Interviewer: How does a small protein grip a surface where nonpolar side chains lie among charges of both signs? That is the problem at this site on bacterial elongation factor Ts.

The target sequence is MDKAAKKADRSTNSGVVEAYSHEGRIGVLVEVLCETDFVARNEEFKQLAHDLALQVAAMSPKYVSPDSVPAEVVEEQRNRASEQARSEGKPEAVIEKIANGKLEKYYSEVCLLNQAFIKDQDKTVGELVNEKVAKIGERIQVARFVRFELGESSDKSI

The starting minibinder is QSEEEREARAIQALREAGVDVEELIRALREYGLLDEFVRAVLILKDEMPPERLRETMERRVERAAR

Designer: It has to cover the nonpolar part while accommodating the charges. The binder's third helix lies across target Leu54, Ala57, Ala58 and Ile118, its first helix meets target Glu23 and Arg25, and its fourth follows the target loop from Lys119 to Asp122. All structures and effects here come from computation, with nothing measured experimentally. Each variant is built on, and compared with, the best design so far, the incumbent.

Interviewer: Take R39I with R63E. Binder Arg39 rests against target Ile26 and Ala58, hydrogen bonding to the latter's backbone, while binder Arg63 bonds to the backbone of target Gln121. What happens?

Designer: Predicted affinity is about the same, so the starting design stays. Ile39 keeps the Ile26 contact, but both backbone bonds go. Arg39 sits near target Arg147, so relief of that repulsion may offset the losses.

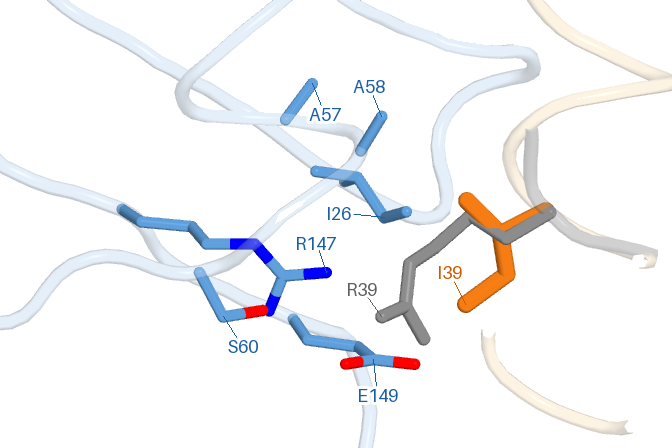
R39I beside target Ile26, Ala58 and Arg147, with the old side chain gray, the new one orange and target residues blue. The close-ups each come from a single predicted structure, whose polar contacts are dashed; the text goes by what most predictions agree on, which may be fewer bonds.

Interviewer: What about R9K, R39I, L44Y and E47F? Binder Arg9 pairs with target Glu23, and Leu44 lies against target Ile118 and Lys119. Binder Glu47 touches target Leu54, hydrogen bonds to His50 and forms a salt bridge with Lys119.

Designer: This is predicted to weaken binding greatly, and the binder cannot be placed reliably. Phenylalanine cannot replace the glutamate's polar bonds, and tyrosine may crowd the leucine's space, but there are no dependable contacts to confirm either idea.

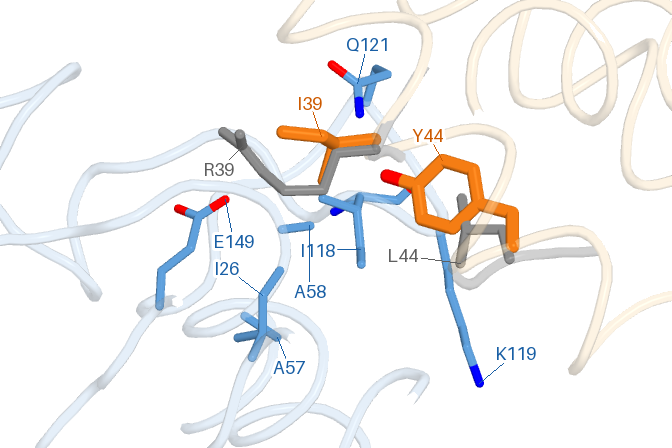
R39I and L44Y, laid onto the earlier design's pose, near target Ile26, Ala58, Ile118 and Lys119.

Interviewer: Next come E36K, L42V, R52K and R59H. On the target, the old glutamate touches Met59, the leucine grazes His22, and the arginines respectively brush Lys119 and pair with Asp122.

Designer: The predicted effect is negative. Binder His59 hydrogen bonds to Asp122, and Arg63 takes over the salt bridge, while binder Arg6 switches from target Glu23 to Glu149. This suggests a less favorable seating, though no single change can be blamed.

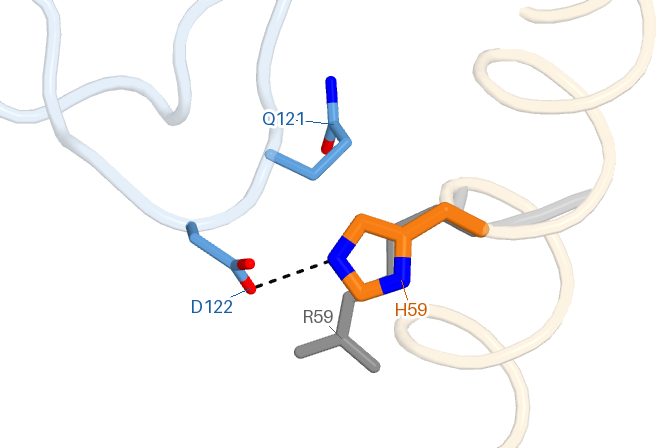
R59H beside target Gln121 and Asp122.

Interviewer: And E47R with R63Q? These replace the binder's partner for target His50 and Lys119, and its link to the backbone of target Gln121.

Designer: Predicted affinity decreases sharply. Binder Arg47 bonds to target Tyr20, abandoning His50 and Lys119, and Gln63 makes only glancing contact. Since an earlier variant tolerates losing Arg63, the likelier cause is the charge reversal beside the target's lysine.

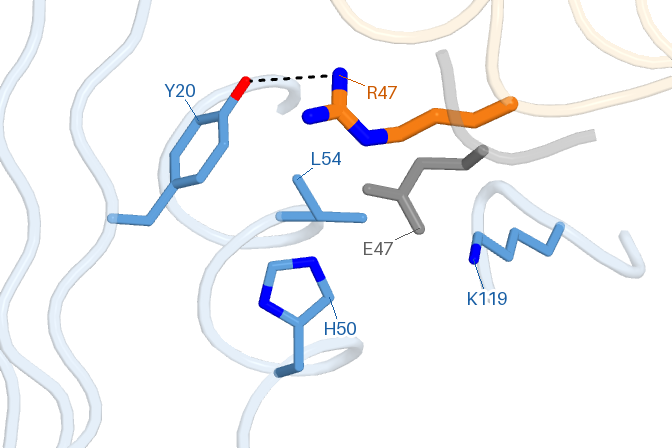
E47R among target Tyr20, His50, Leu54 and Lys119.

Interviewer: E47Y puts an uncharged residue there, and comes with R59V, where the binder's arginine contacts target Gln121 and Asp122.

Designer: That variant is predicted to bind far more weakly. Tyr47 lies against target Tyr20, His50 and Leu54, and Val59 still meets Gln121, but neither keeps its predecessor's salt bridge. Binder Ile43 also leaves Leu54. Aromatic contact seems a poor substitute for the glutamate's polar bonds, although Val59 may share the blame.

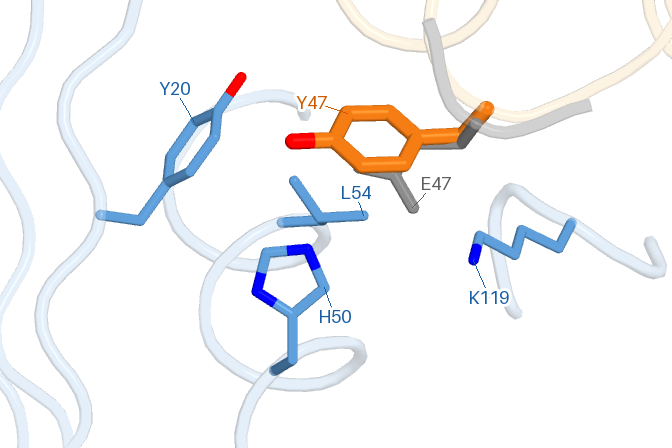
E47Y with target Tyr20, His50, Leu54 and Lys119.

Interviewer: How about R39D and I43Q? Binder Arg39 holds the backbone of target Ala58, and Ile43, a helical turn away, nestles among target His22, Leu54, Ala57 and Ala58.

Designer: The pair is predicted to diminish binding severely, leaving no trustworthy arrangement of the complex. Burying a polar amide in that largely nonpolar patch is probably costly, and aspartate might be repelled by target Glu149.

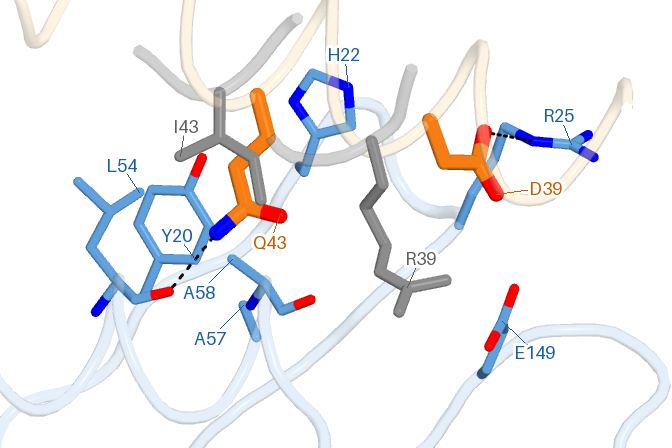
I43Q and R39D near target His22, Leu54, Ala58 and Glu149.

Interviewer: Now Q1W, R39I, L42H and R63H. Binder Gln1 and Leu42 only skim target Arg25 and His22 respectively, while the arginines bond to the target's backbone.

Designer: The predicted effect is strongly negative. Trp1, His42 and His63 meet target Glu23, His22 and Gln121 respectively, but Ile39 makes only faint contact and binder Arg9 loses its salt bridge to Glu23. R39I is tolerated in another combination, so the new rings may be displacing the binder.

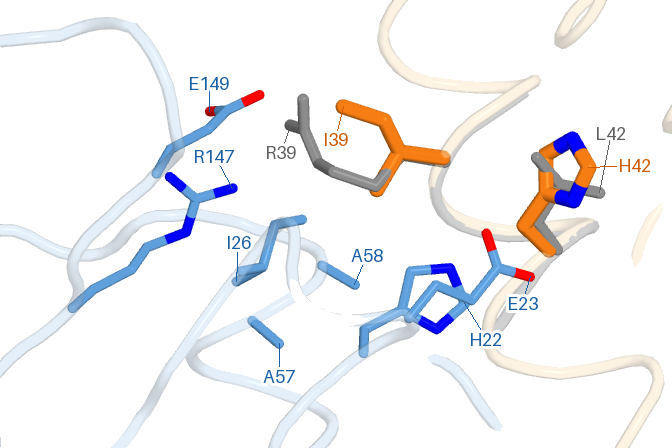
R39I and L42H near target His22, Glu23, Ile26 and Ala58.

Interviewer: What of L44R with T56F? Both old binder residues touch target Lys119, and the leucine also covers target Ile118.

Designer: Predicted affinity decreases steeply, and the binder's placement becomes uncertain. Arginine would bring positive charge next to a lysine and a nonpolar side chain, which is a plausible cause. Phenylalanine might also be too bulky beside the loop.

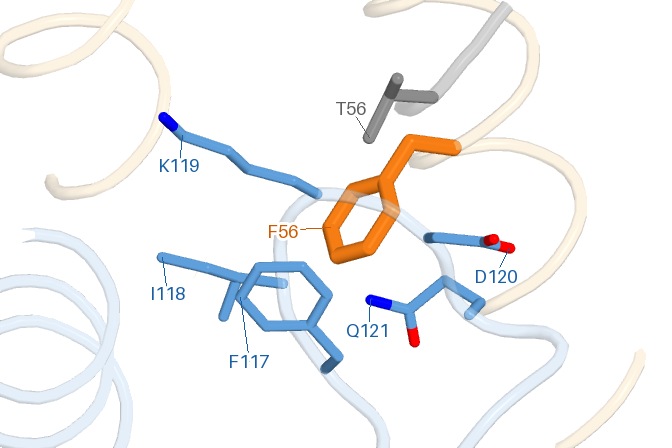
T56F, laid onto the earlier design's pose, beside the target loop from Phe117 to Gln121.

Interviewer: Still on the starting design, consider T56Q and R60M in the fourth helix. Thr56 contacts target Lys119, and Arg60 contacts target Met59 and Gln121.

Designer: Together they are predicted to strengthen binding, and this becomes the incumbent. Gln56 extends along target Lys119, Asp120 and Gln121, hydrogen bonding to the Gln121 backbone, and binder Arg52 gains a bond to the Lys119 backbone. Met60 touches the target only lightly. The glutamine's longer polar reach is an appealing explanation, but neither change is tried alone.

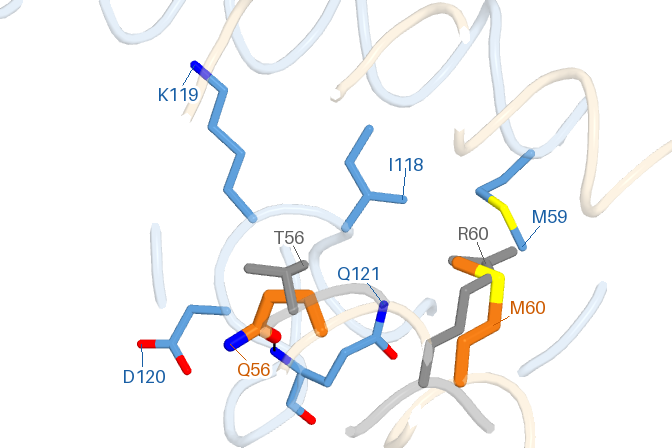
T56Q and R60M with target Met59, Lys119, Asp120 and Gln121.

Interviewer: Then E36M and A40T, in the third helix. In this incumbent, both old residues graze target Ala58, and Glu36 also brushes target Met59.

Designer: They are predicted to boost binding, and both are carried forward. Met36 settles against Met59, while Thr40 reaches target Ala58 and Ile118. The pair probably covers the nonpolar patch more completely.

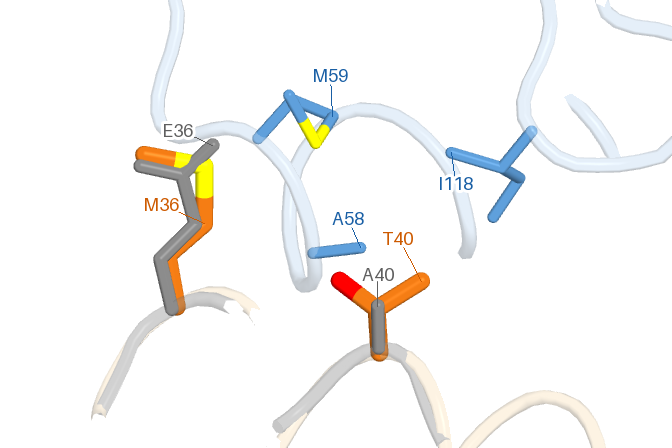
A40T and E36M beside target Ala58, Met59 and Ile118.

Interviewer: What about Q1S and R66Q, at the binder's ends? Gln1 lightly touches target Glu23 and Arg25, and Arg66 skims target Lys105.

Designer: Predicted binding is essentially unchanged, so the incumbent stays. Neither new residue keeps a steady contact, suggesting that those glancing touches contribute little.

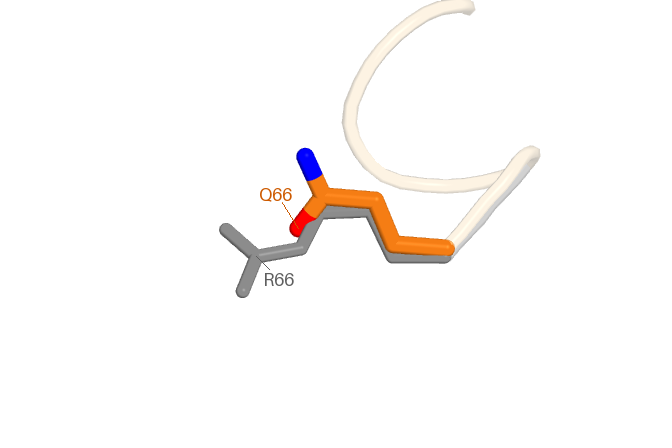
R66Q, with no target residue close enough to be drawn.

Interviewer: Consider D35Q, L42A, L44M and R63Q. Binder Asp35 sits near the like charge of target Glu149, and Leu42 grazes target His22 and Glu23. Leu44 covers target Ile118 and Lys119, while Arg63 meets target Ala116 and the Gln121 backbone.

Designer: This variant is predicted to bind much more weakly. Met44 keeps the leucine's partners, but Gln63 lacks the backbone bond, binder Thr40 leaves Ile118, and binder Arg6 loses its salt bridge to Glu23. These scattered losses apparently outweigh any relief from removing the aspartate.

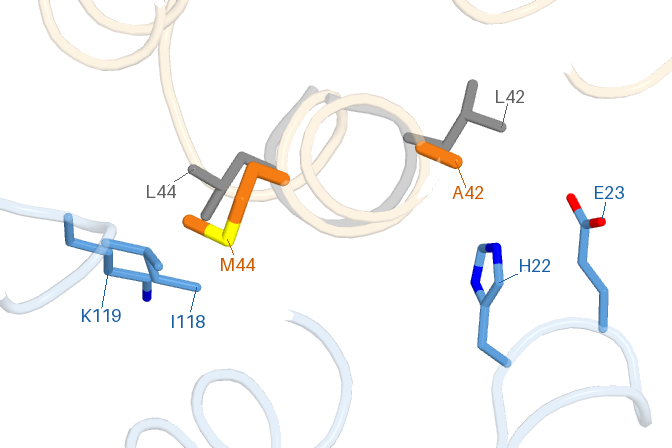
L44M and L42A with target His22, Glu23, Ile118 and Lys119.

Interviewer: In the first helix, what do E3D and R9Y do? Glu3 has no lasting target contact, and Arg9 pairs with target Glu23.

Designer: They are predicted to weaken binding. Asp3 gains a salt bridge to target Arg25, but Tyr9 holds on to nothing on the target. The new ion pair seems not to repay the lost one.

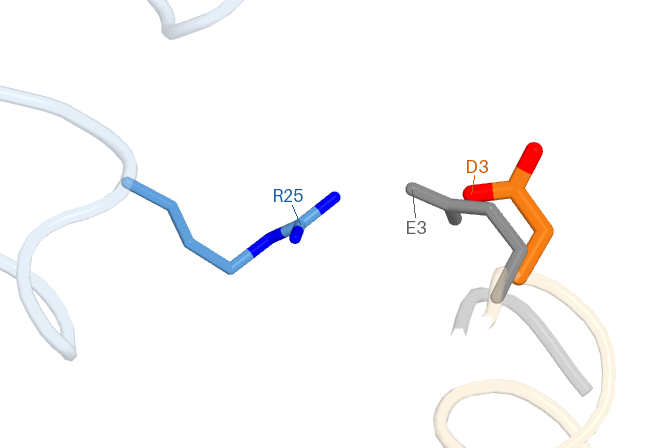
E3D beside target Arg25.

Interviewer: And Q1S with L44G, changing the loosely touching terminus and the leucine against target Ile118 and Lys119?

Designer: Predicted affinity decreases. Neither new residue engages the target, and binder Thr40 loses contact with target Ala58. Because Q1S also appears in a neutral variant, glycine is the likelier cause: it removes nonpolar surface and may loosen the helix.

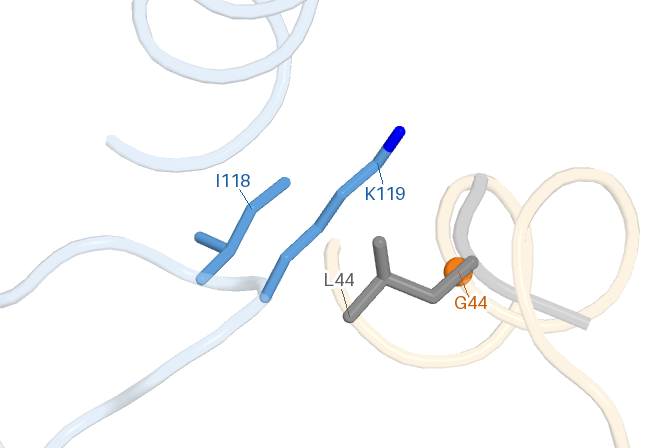
L44G beside target Ile118 and Lys119.

Interviewer: Next, E3H and R39G. Binder Glu3 is free of the target, while Arg39 now hydrogen bonds to target Ser60 and the Ala58 backbone.

Designer: The predicted effect is negative. His3 merely brushes target Arg25, Gly39 makes no steady contact, and binder Gln56 slips off target Asp120. Glycine removes the repulsion with target Arg147, as isoleucine does, but presumably offers too little packing or helix support in return.

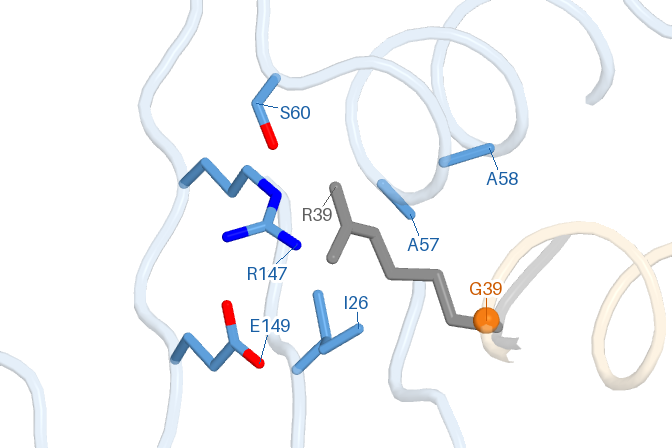
R39G near target Ala58, Ser60 and Arg147.

Interviewer: How do E3K and R6H fare? Unlike the unengaged Glu3, binder Arg6 hydrogen bonds to target His22, pairs with Glu23 and lies along Arg25.

Designer: They are predicted to diminish binding. Lys3 finds no partner, and His6 retains only the Arg25 contact. The shorter, mostly neutral histidine probably cannot replace the arginine's polar interactions.

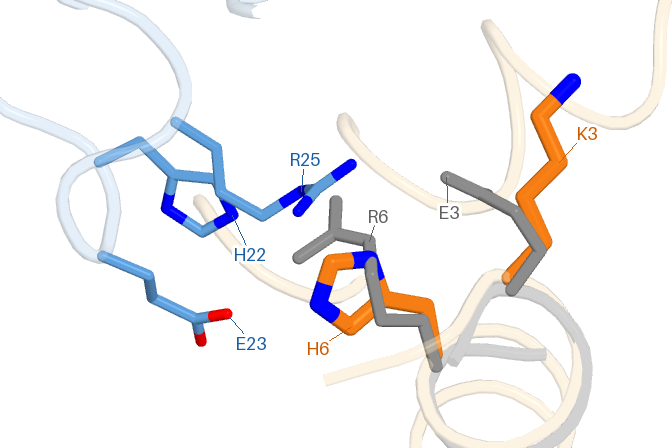
R6H and E3K near target His22, Glu23 and Arg25.

Interviewer: What about V21A, L28M, P49S and R52E? Binder Val21 and Leu28, in the second helix, and Pro49, in a loop, have no steady target contact. Arg52 bonds to the backbone of target Lys119.

Designer: This variant is predicted to bind more tightly and becomes the incumbent. None of the new residues holds the target, and the Arg52 bond disappears, though binder Arg63 now lies against target Gln121. The contacts do not really explain the gain. Effects on the binder's fold or overall charge are possible.

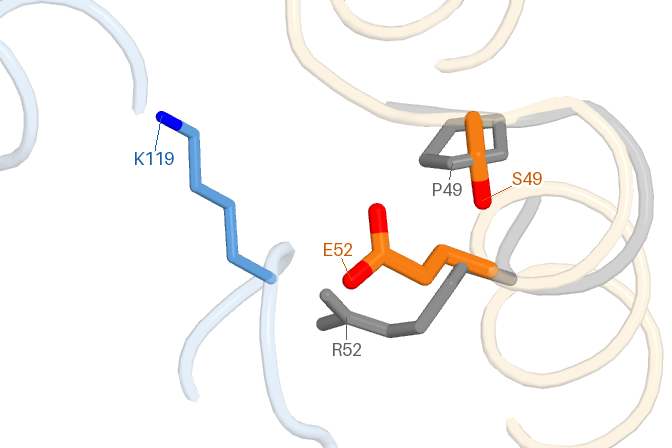
R52E and P49S with target Lys119.

Interviewer: Which design is best overall?

Designer: That one, which carries V21A, L28M, E36M, A40T, P49S, R52E, T56Q and R60M. It is predicted to bind far more tightly than the start, and its interface is modelled with confidence.

Its sequence is QSEEEREARAIQALREAGVDAEELIRAMREYGLLDMFVRTVLILKDEMSPEELREQMERMVERAAR

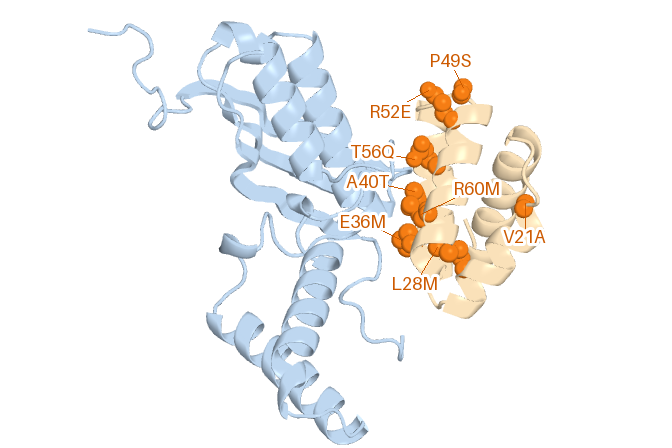
The whole final complex, with the target pale blue, the binder pale orange and side chains that differ from the start as orange spheres.

Interviewer: So what does this target want from a binder?

Designer: The predictions favor a snug, largely nonpolar center, with binder Met36, Thr40, Ile43 and Leu44 covering target Leu54, Ala57, Ala58, Met59 and Ile118. Beside it, they favor binder Glu47 for target His50 and Lys119. On one flank, binder Arg6 and Arg9 pair with target Glu23. On the other, binder Gln56 reaches the backbone of target Gln121, and Arg59 pairs with target Asp122. Binder positions 39 and 63 allow some substitution, depending on the accompanying changes.

Since the changes come in groups, individual preferences remain inferences. Still, the predictions argue against aromatic or positive residues at binder position 47, a polar residue at 43, glycine at 39, replacing Leu44, and giving up the salt bridges to target Glu23 for new contacts at the rim.